Notes on a minibinder for a cupin type-2 domain-containing protein

The starting design was a 73-residue minibinder that laid its third and fourth helices against loops and a strand of the target, a cupin type-2 domain-containing protein from Pseudomonadota.

Target: MTQTTTSHAEGAHFERGLRAFFEYRDLGIAKATEGAFGAHVIRGIPGEHATGQWHTHDLPFQMFFVLKGWVRFEYEDIGEKTFKAGDCCYQPRLVKHREIEHSDDVEILEITGPAEFETKVVPAPASAAAAE

Starting design: GKTLVEYLAKAAKDGEARKKIKKVDKSYQKAKKTGKKTDFNMTDAERLYKFLKKKGFNDAAAELSKLVDELLN

Co-folded model of the target and the binder:
Amino acid sequence: MTQTTTSHAEGAHFERGLRAFFEYRDLGIAKATEGAFGAHVIRGIPGEHATGQWHTHDLPFQMFFVLKGWVRFEYEDIGEKTFKAGDCCYQPRLVKHREIEHSDDVEILEITGPAEFETKVVPAPASAAAAE
Amino acid sequence: GKTLVEYLAKAAKDGEARKKIKKVDKSYQKAKKTGKKTDFNMTDAERLYKFLKKKGFNDAAAELSKLVDELLN
Repeated sequence: MTQTTTSHAEGAHFERGLRAFFEYRDLGIAKATEGAFGAHVIRGIPGEHATGQWHTHDLPFQMFFVLKGWVRFEYEDIGEKTFKAGDCCYQPRLVKHREIEHSDDVEILEITGPAEFETKVVPAPASAAAAE
Repeated sequence: GKTLVEYLAKAAKDGEARKKIKKVDKSYQKAKKTGKKTDFNMTDAERLYKFLKKKGFNDAAAELSKLVDELLN
């Protein structure tokens, strides 16, 4: 049985991920739930830009909630959407999406279930390719 | 072309790191040869990155990040 787990923003550490345009603050949820759920805060790196690659995640549950700034995504089913502070998105399993751009100050809470998941680079969906 | 074992040579002295580096290199070389970004295994690369950071191979993790960005840009 795990204990109540907290994470405080003051003094928090962000670490670079594999891709250069985001940093991640782990919130301790994956460890506390033994991998059932993951959560982290994603922060943009000023001057770094997403490459616009289409992806899927093999994730039963994924949502994000914008804490600061804004982010713009494209989804195969709903097209381009801009999310600003206070906005939320649920991303269905295997939905094709790409990151278009974000503000220099963007911060996003992301919650997943399970904590670990697979990401695949995929071709642009037919809906996006037809629009060209 | 240069393999990821060559780019990450110091980390590749560790046997477990070398094994993971070789795994990512397969799809890295395929994607470079075909020009198709979808041939690259992002999941394996993310796992390797986390492993390198956990083991303290920070220079190797940074180099991997740079090479992946160059491949996918």

All structures and binding changes here were computed predictions, not measurements.

The binder's Glu46, Tyr49, Leu64 and Val68 surrounded target Leu18, while Tyr49, Ser65 and Asp69 hydrogen-bonded to the backbone of the same loop, from Arg16 to Ala20. Target Arg19 formed a salt bridge with Asp69 and lay against Leu72. In a second patch, binder Thr38, Met42 and Thr43 followed the target from Glu118 to Pro123.

1. The K37H, E63Q mutant scored level with the starting design, which remained the incumbent. Binder His37 only grazed target Gln53 and Val121, as the lysine had, and position 63 made no lasting contact in either form.

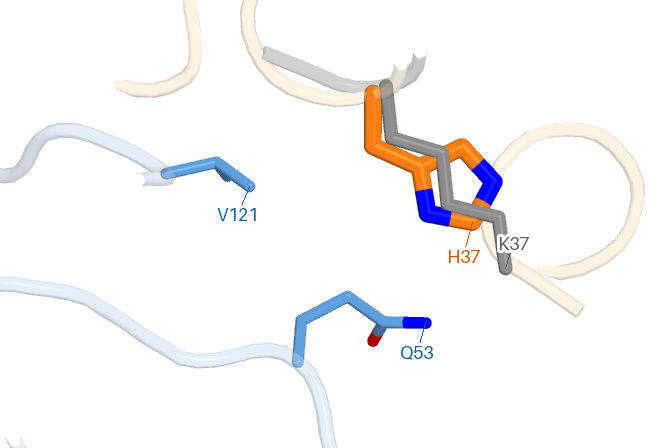
K37H beside target Gln53 and Val121, with the old side chain gray, the new one orange and target residues blue. Here and below, any dashes link polar atoms that lie close in one sampled model; only those that persist from model to model count as bonds in the text.

2. With T43N, Y49R, D69L and N73V, predicted affinity was lower, and the binder adopted a different pose. Position 49 left the target's Arg16–Leu18 segment for the Phe117 backbone, and position 69 exchanged its Arg19 salt bridge for contact with Tyr24. Binder Asn43 shifted to target Lys120 and Val121, and Val73 reached target Phe64 and Phe73. Removing several polar anchors together probably undermined the original arrangement.

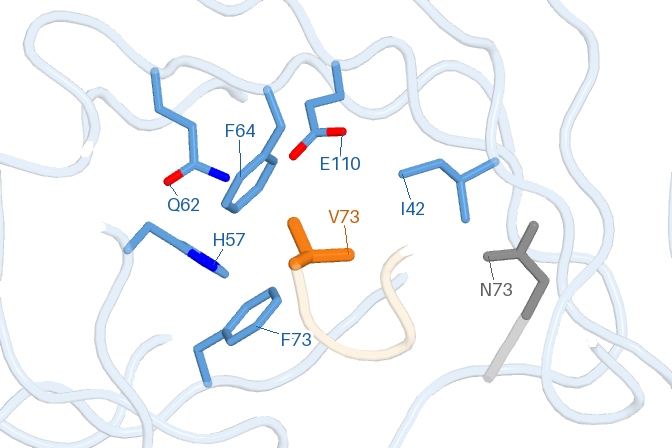
N73V near target His57, Phe64 and Phe73, with the old binder superimposed on the new pose.

3. The mutant carrying K37H, Y49F, K53R and L72F scored above the incumbent and replaced it. In helix 3, Arg53 formed a salt bridge with target Glu15 and a hydrogen bond to the Arg16 backbone, where lysine had held nothing steadily. Phe49 gave up the tyrosine's hydrogen bonds but still covered the loop. In helix 4, Phe72 kept target Arg19 and added Gln53 and Val121, with a backbone hydrogen bond to Gln53, suggesting that the larger ring could span both patches. Binder His37 also settled against Gln53, while Asn73 loosened from target Thr51. No single replacement could be credited.

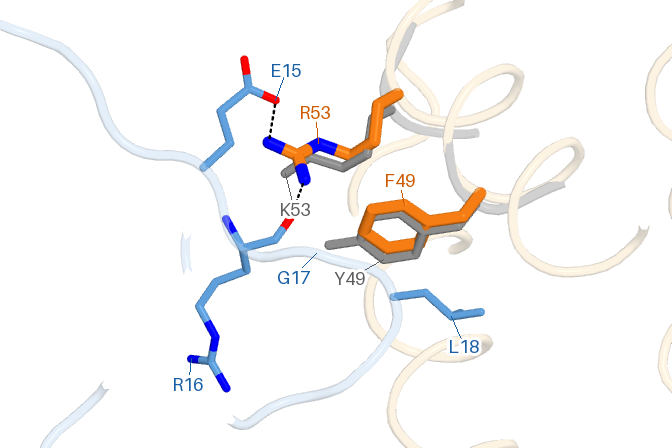
Y49F and K53R alongside target Glu15 to Leu18.

4. E46V with N73W lowered predicted affinity. Binder Glu46 had by now only skimmed target Leu18 and Thr119, and valine kept just the faint Leu18 contact. Terminal Trp73 brushed target Thr51 much as asparagine had. These contacts explained little, though β-branched valine may have suited helix 3 poorly.

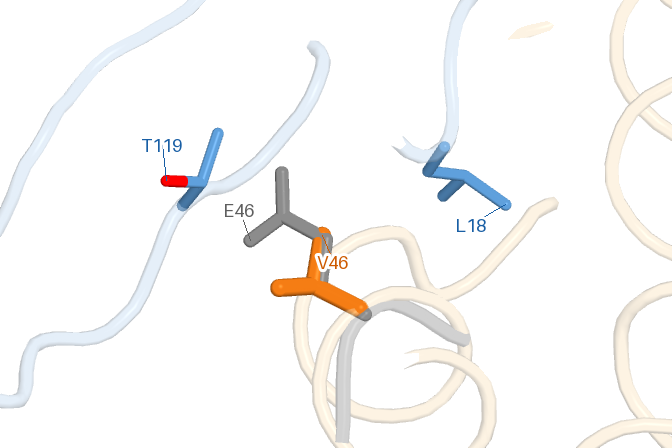
E46V near target Leu18 and Thr119.

5. Combining K20A, H37P and M42P put the mutant far below the incumbent, with no dependable bound position. Binder His37 had rested on target Gln53 and Met42 on Val121, whereas Lys20 had no regular partner. Proline lacks a backbone amide hydrogen, so Pro42 may have distorted helix 3 as well as removing the methionine contact.

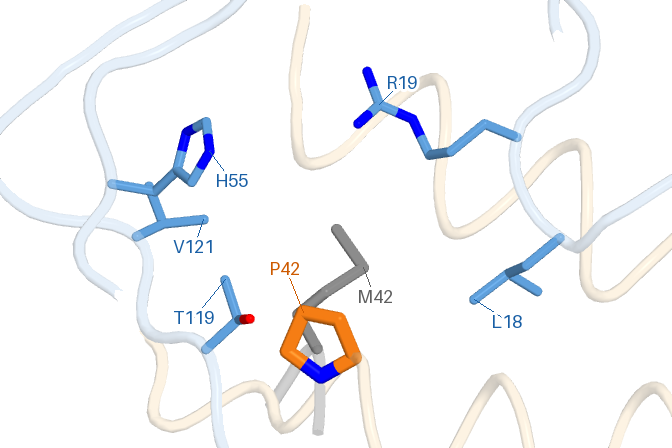
M42P with target residues including His55, Thr119 and Val121.

6. Predicted affinity was higher with A62F and S65Q, and both helix 4 replacements were carried forward. Phe62 lay against target Arg16, which alanine had not engaged. Ser65 had hydrogen-bonded to the target's Leu18 backbone; the longer glutamine bonded to the Gly17 backbone and ran along Leu18, Arg19 and Ala20. Binder Ala45 gained contact with target Leu18, and Val68 with Arg19. Broader coverage of the loop plausibly outweighed the loss of Arg53's hydrogen bond to it.

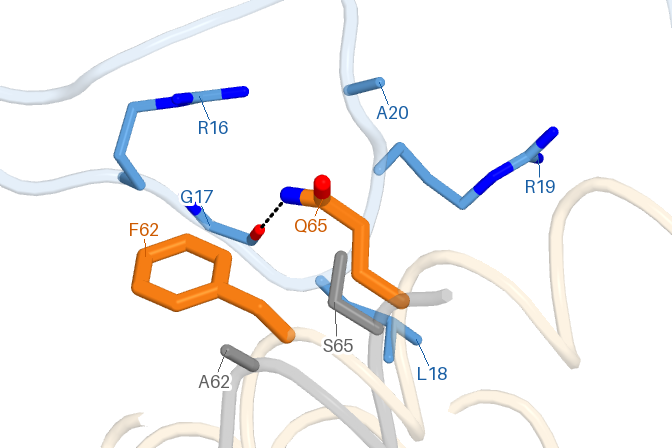
S65Q and A62F beside target Arg16 to Ala20.

7. H37K, F49Y and Q65S restored three starting residues and scored below the incumbent. Tyr49 regained its hydrogen bonds to the target backbone, Ser65 bonded to target Arg16 and Leu18, and Lys37 leaned on target Gln53. However, position 65 no longer covered Arg19 and Ala20, the recent contacts of binder Ala45 and Val68 disappeared, and Phe72 lost its bond to Gln53. Extra hydrogen bonds to the loop apparently did not compensate for a looser fit.

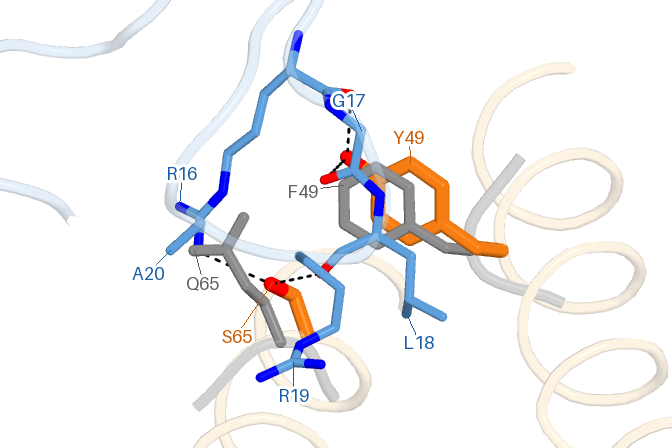
Q65S and F49Y along target Arg16 to Ala20.

8. Y7K, A45G and E46M together gave higher predicted affinity, making this mutant the incumbent. In helix 3, Met46 contacted target Leu18 as glutamate had, and its flexible, nonpolar chain was plausibly the better match for leucine. Gly45 retained only a trace of alanine's Leu18 contact, and position 7 stayed off the interface. Binder His37 regained target Gln53, while Val68 lost Arg19. The individual contributions remained unresolved.

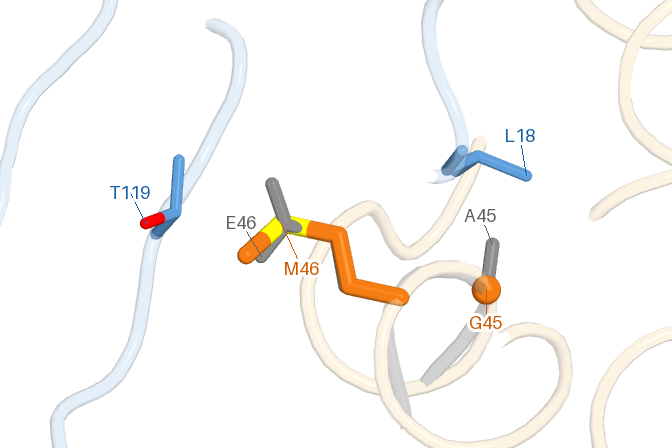
E46M and A45G near target Leu18 and Thr119.

9. For T38S, F62E, Q65S and F72L, predicted affinity was much lower. Ser38 kept target Val122 but lost Val121 and Pro123. Ser65 offered hydrogen bonds without glutamine's broad contact, and Leu72 kept target Arg19 and the bond to Gln53 but no longer covered Gln53 or Val121. Although Glu62 formed a salt bridge with target Arg16, binder Arg53 lost its bridge to Glu15. Reduced packing across both patches was the likely cost.

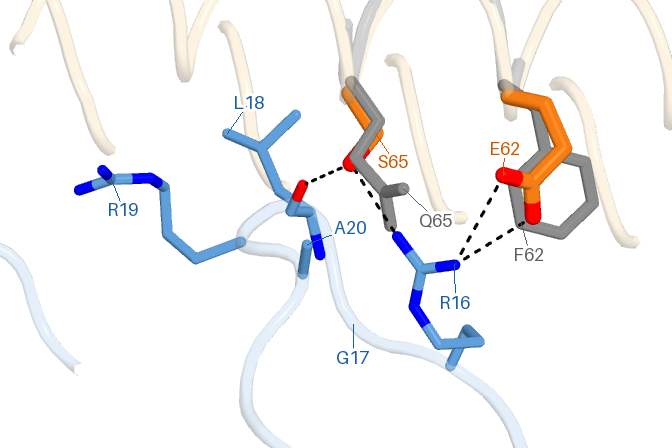
Q65S and F62E beside target Arg16 to Ala20.

10. The F49D, R53L, D69S, F72Y mutant scored far below the incumbent and could not be placed reliably. It removed the side chains that paired with target Glu15 and Arg19, put a charge where Phe49 had covered Leu18, and added a hydroxyl to the ring beside Val121. Any of these could have contributed.

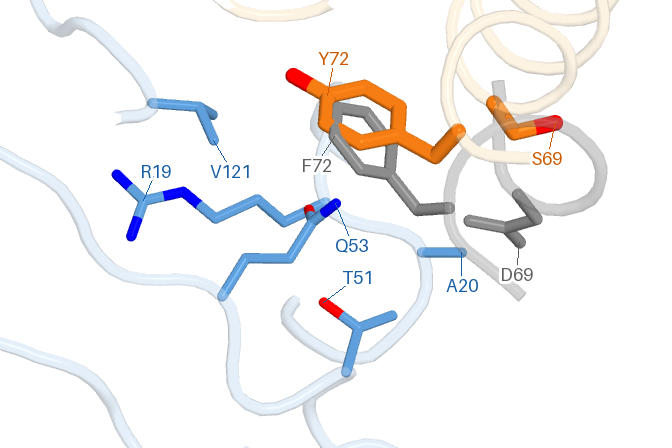
F72Y and D69S with target Arg19, Gln53 and Val121 among the residues drawn.

11. Reverting with H37K, F49Y, R53K and F72L left predicted affinity much lower. Lys53 still paired with target Glu15, and Tyr49 still covered the loop, adding a hydrogen bond to the Arg16 backbone. Meanwhile, Leu72 lost the ring's packing against target Gln53 and Val121, Lys37 only grazed Gln53, and binder Phe62 came away from Arg16. This again pointed toward packing, without isolating one position.

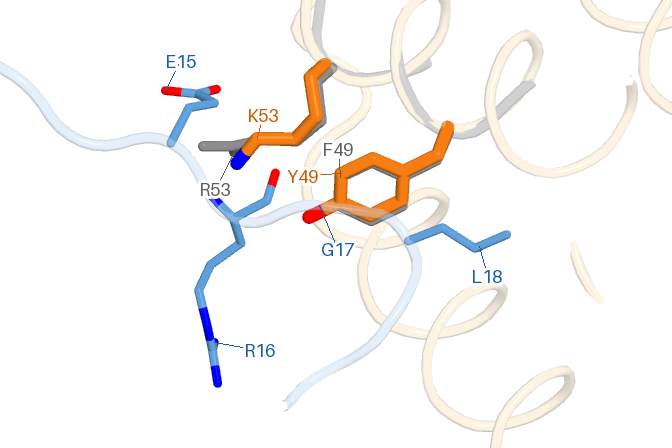
F49Y and R53K next to target Glu15 to Leu18.

12. T3S, L8F and N73A left predicted affinity essentially unchanged and were not kept. Binder loop positions 3 and 8 had no stable target contact before or after, and Ala73 gave up only a glancing touch on target Thr51.

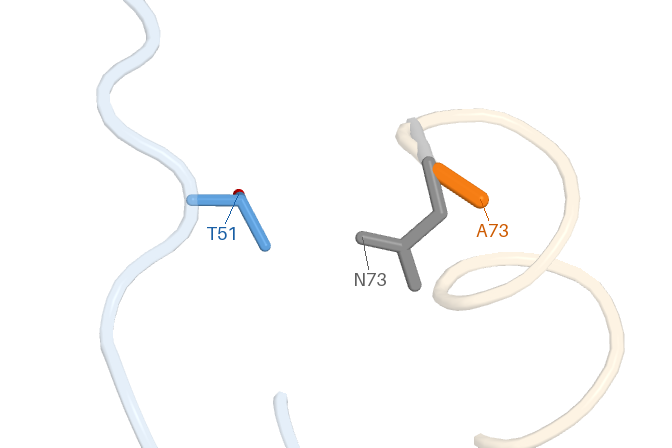
N73A near target Thr51.

13. With H37N, F49L, L64F and D69L, the mutant fell far below the incumbent, and its placement was uncertain. Binder Phe49 and Leu64 had both flanked target Leu18, so shrinking one and enlarging the other may have spoiled that fit. Leu69 could not preserve the salt bridge to target Arg19, and the histidine that had met Gln53 was also gone.

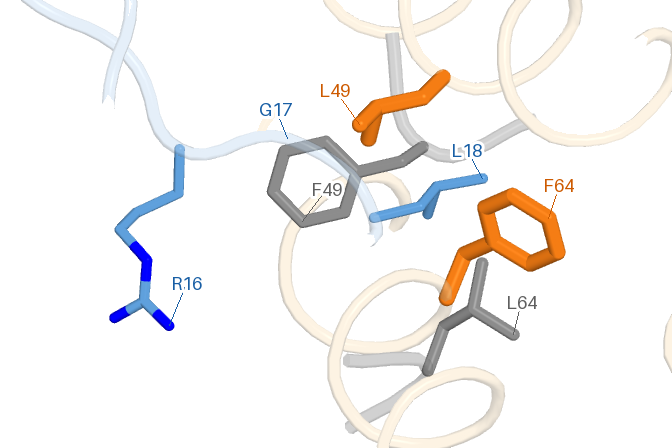
F49L and L64F beside target Arg16, Gly17 and Leu18.

14. T3S and L8F alone scored about even with the incumbent, which was retained. Neither binder position engaged the target in either form. Comparison with mutant 12 suggested that N73A had also mattered little.

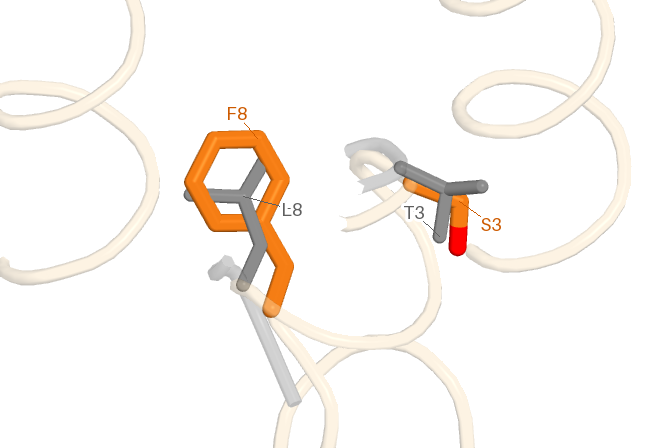
T3S and L8F, with no target residue near enough to draw.

15. Predicted affinity was far lower for R47V with F49P, and no trustworthy pose emerged. Binder Arg47 had scarcely reached target Glu118, whereas Phe49 had covered Arg16 to Leu18. Proline was the likelier cause, since it removed that ring and could have kinked helix 3.

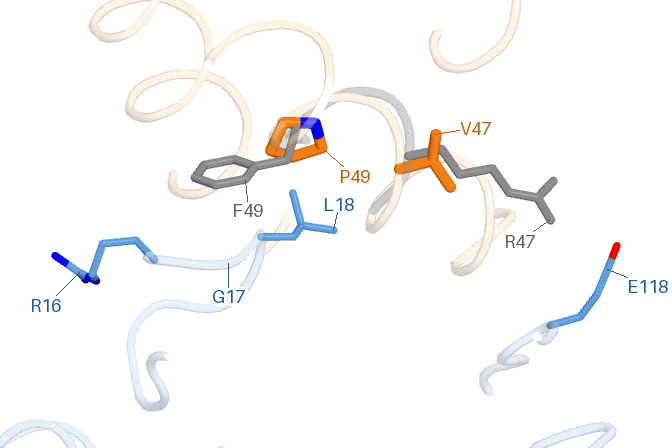
F49P and R47V near target Arg16 to Leu18 and Glu118, with the mutant superimposed on the earlier pose.

16. The pair G45L and Q65G scored far below the incumbent, without a well-defined binding position. Binder Gly45 had sat just beside target Leu18, where leucine may have been too bulky. Gly65 removed the side chain that had followed target Gly17 to Ala20 and may also have loosened helix 4.

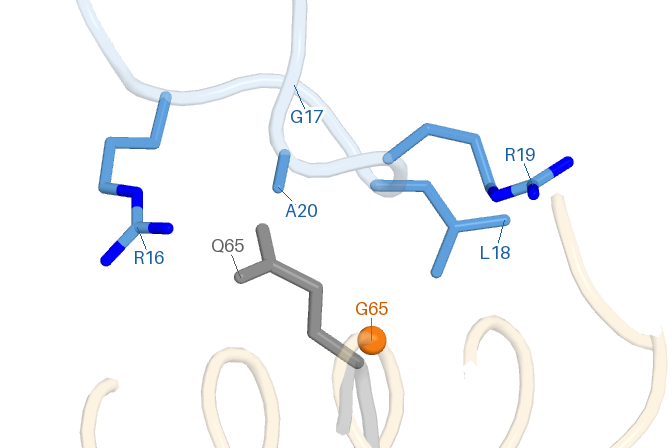
Q65G alongside target Arg16 to Ala20.

The best design was mutant 8, which had a confidently modelled interface and much higher predicted affinity than the start. It carried Y7K, K37H, A45G, E46M, Y49F, K53R, A62F, S65Q and L72F.

Final design: GKTLVEKLAKAAKDGEARKKIKKVDKSYQKAKKTGKHTDFNMTDGMRLFKFLRKKGFNDAAFELQKLVDELFN

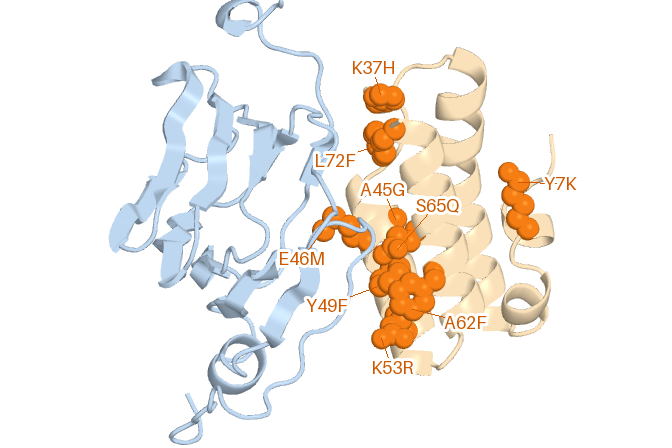
The final complex, with the target pale blue, the binder pale orange and side chains that differ from the start as orange spheres.

Overall, the predictions favored a binder that enclosed target Leu18 with nonpolar side chains: Met46, Phe49, Leu64 and Val68, beside a small residue at 45. The rest of that loop was best served by a long polar Gln65 along its backbone, an aromatic Phe62 against target Arg16, and complementary charges from binder Arg53 and Asp69 for target Glu15 and Arg19. Binder Phe72 linked the loop to target Gln53 and Val121, while His37, Thr38, Met42 and the hydrogen-bonding Thr43 held the second patch.

Because replacements came in groups, these preferences were inferences. The predictions disfavored mutants that put proline in helix 3, removed Asp69, placed a bulky residue at 45, or shortened the side chains at 49, 65 or 72, even where new polar contacts appeared.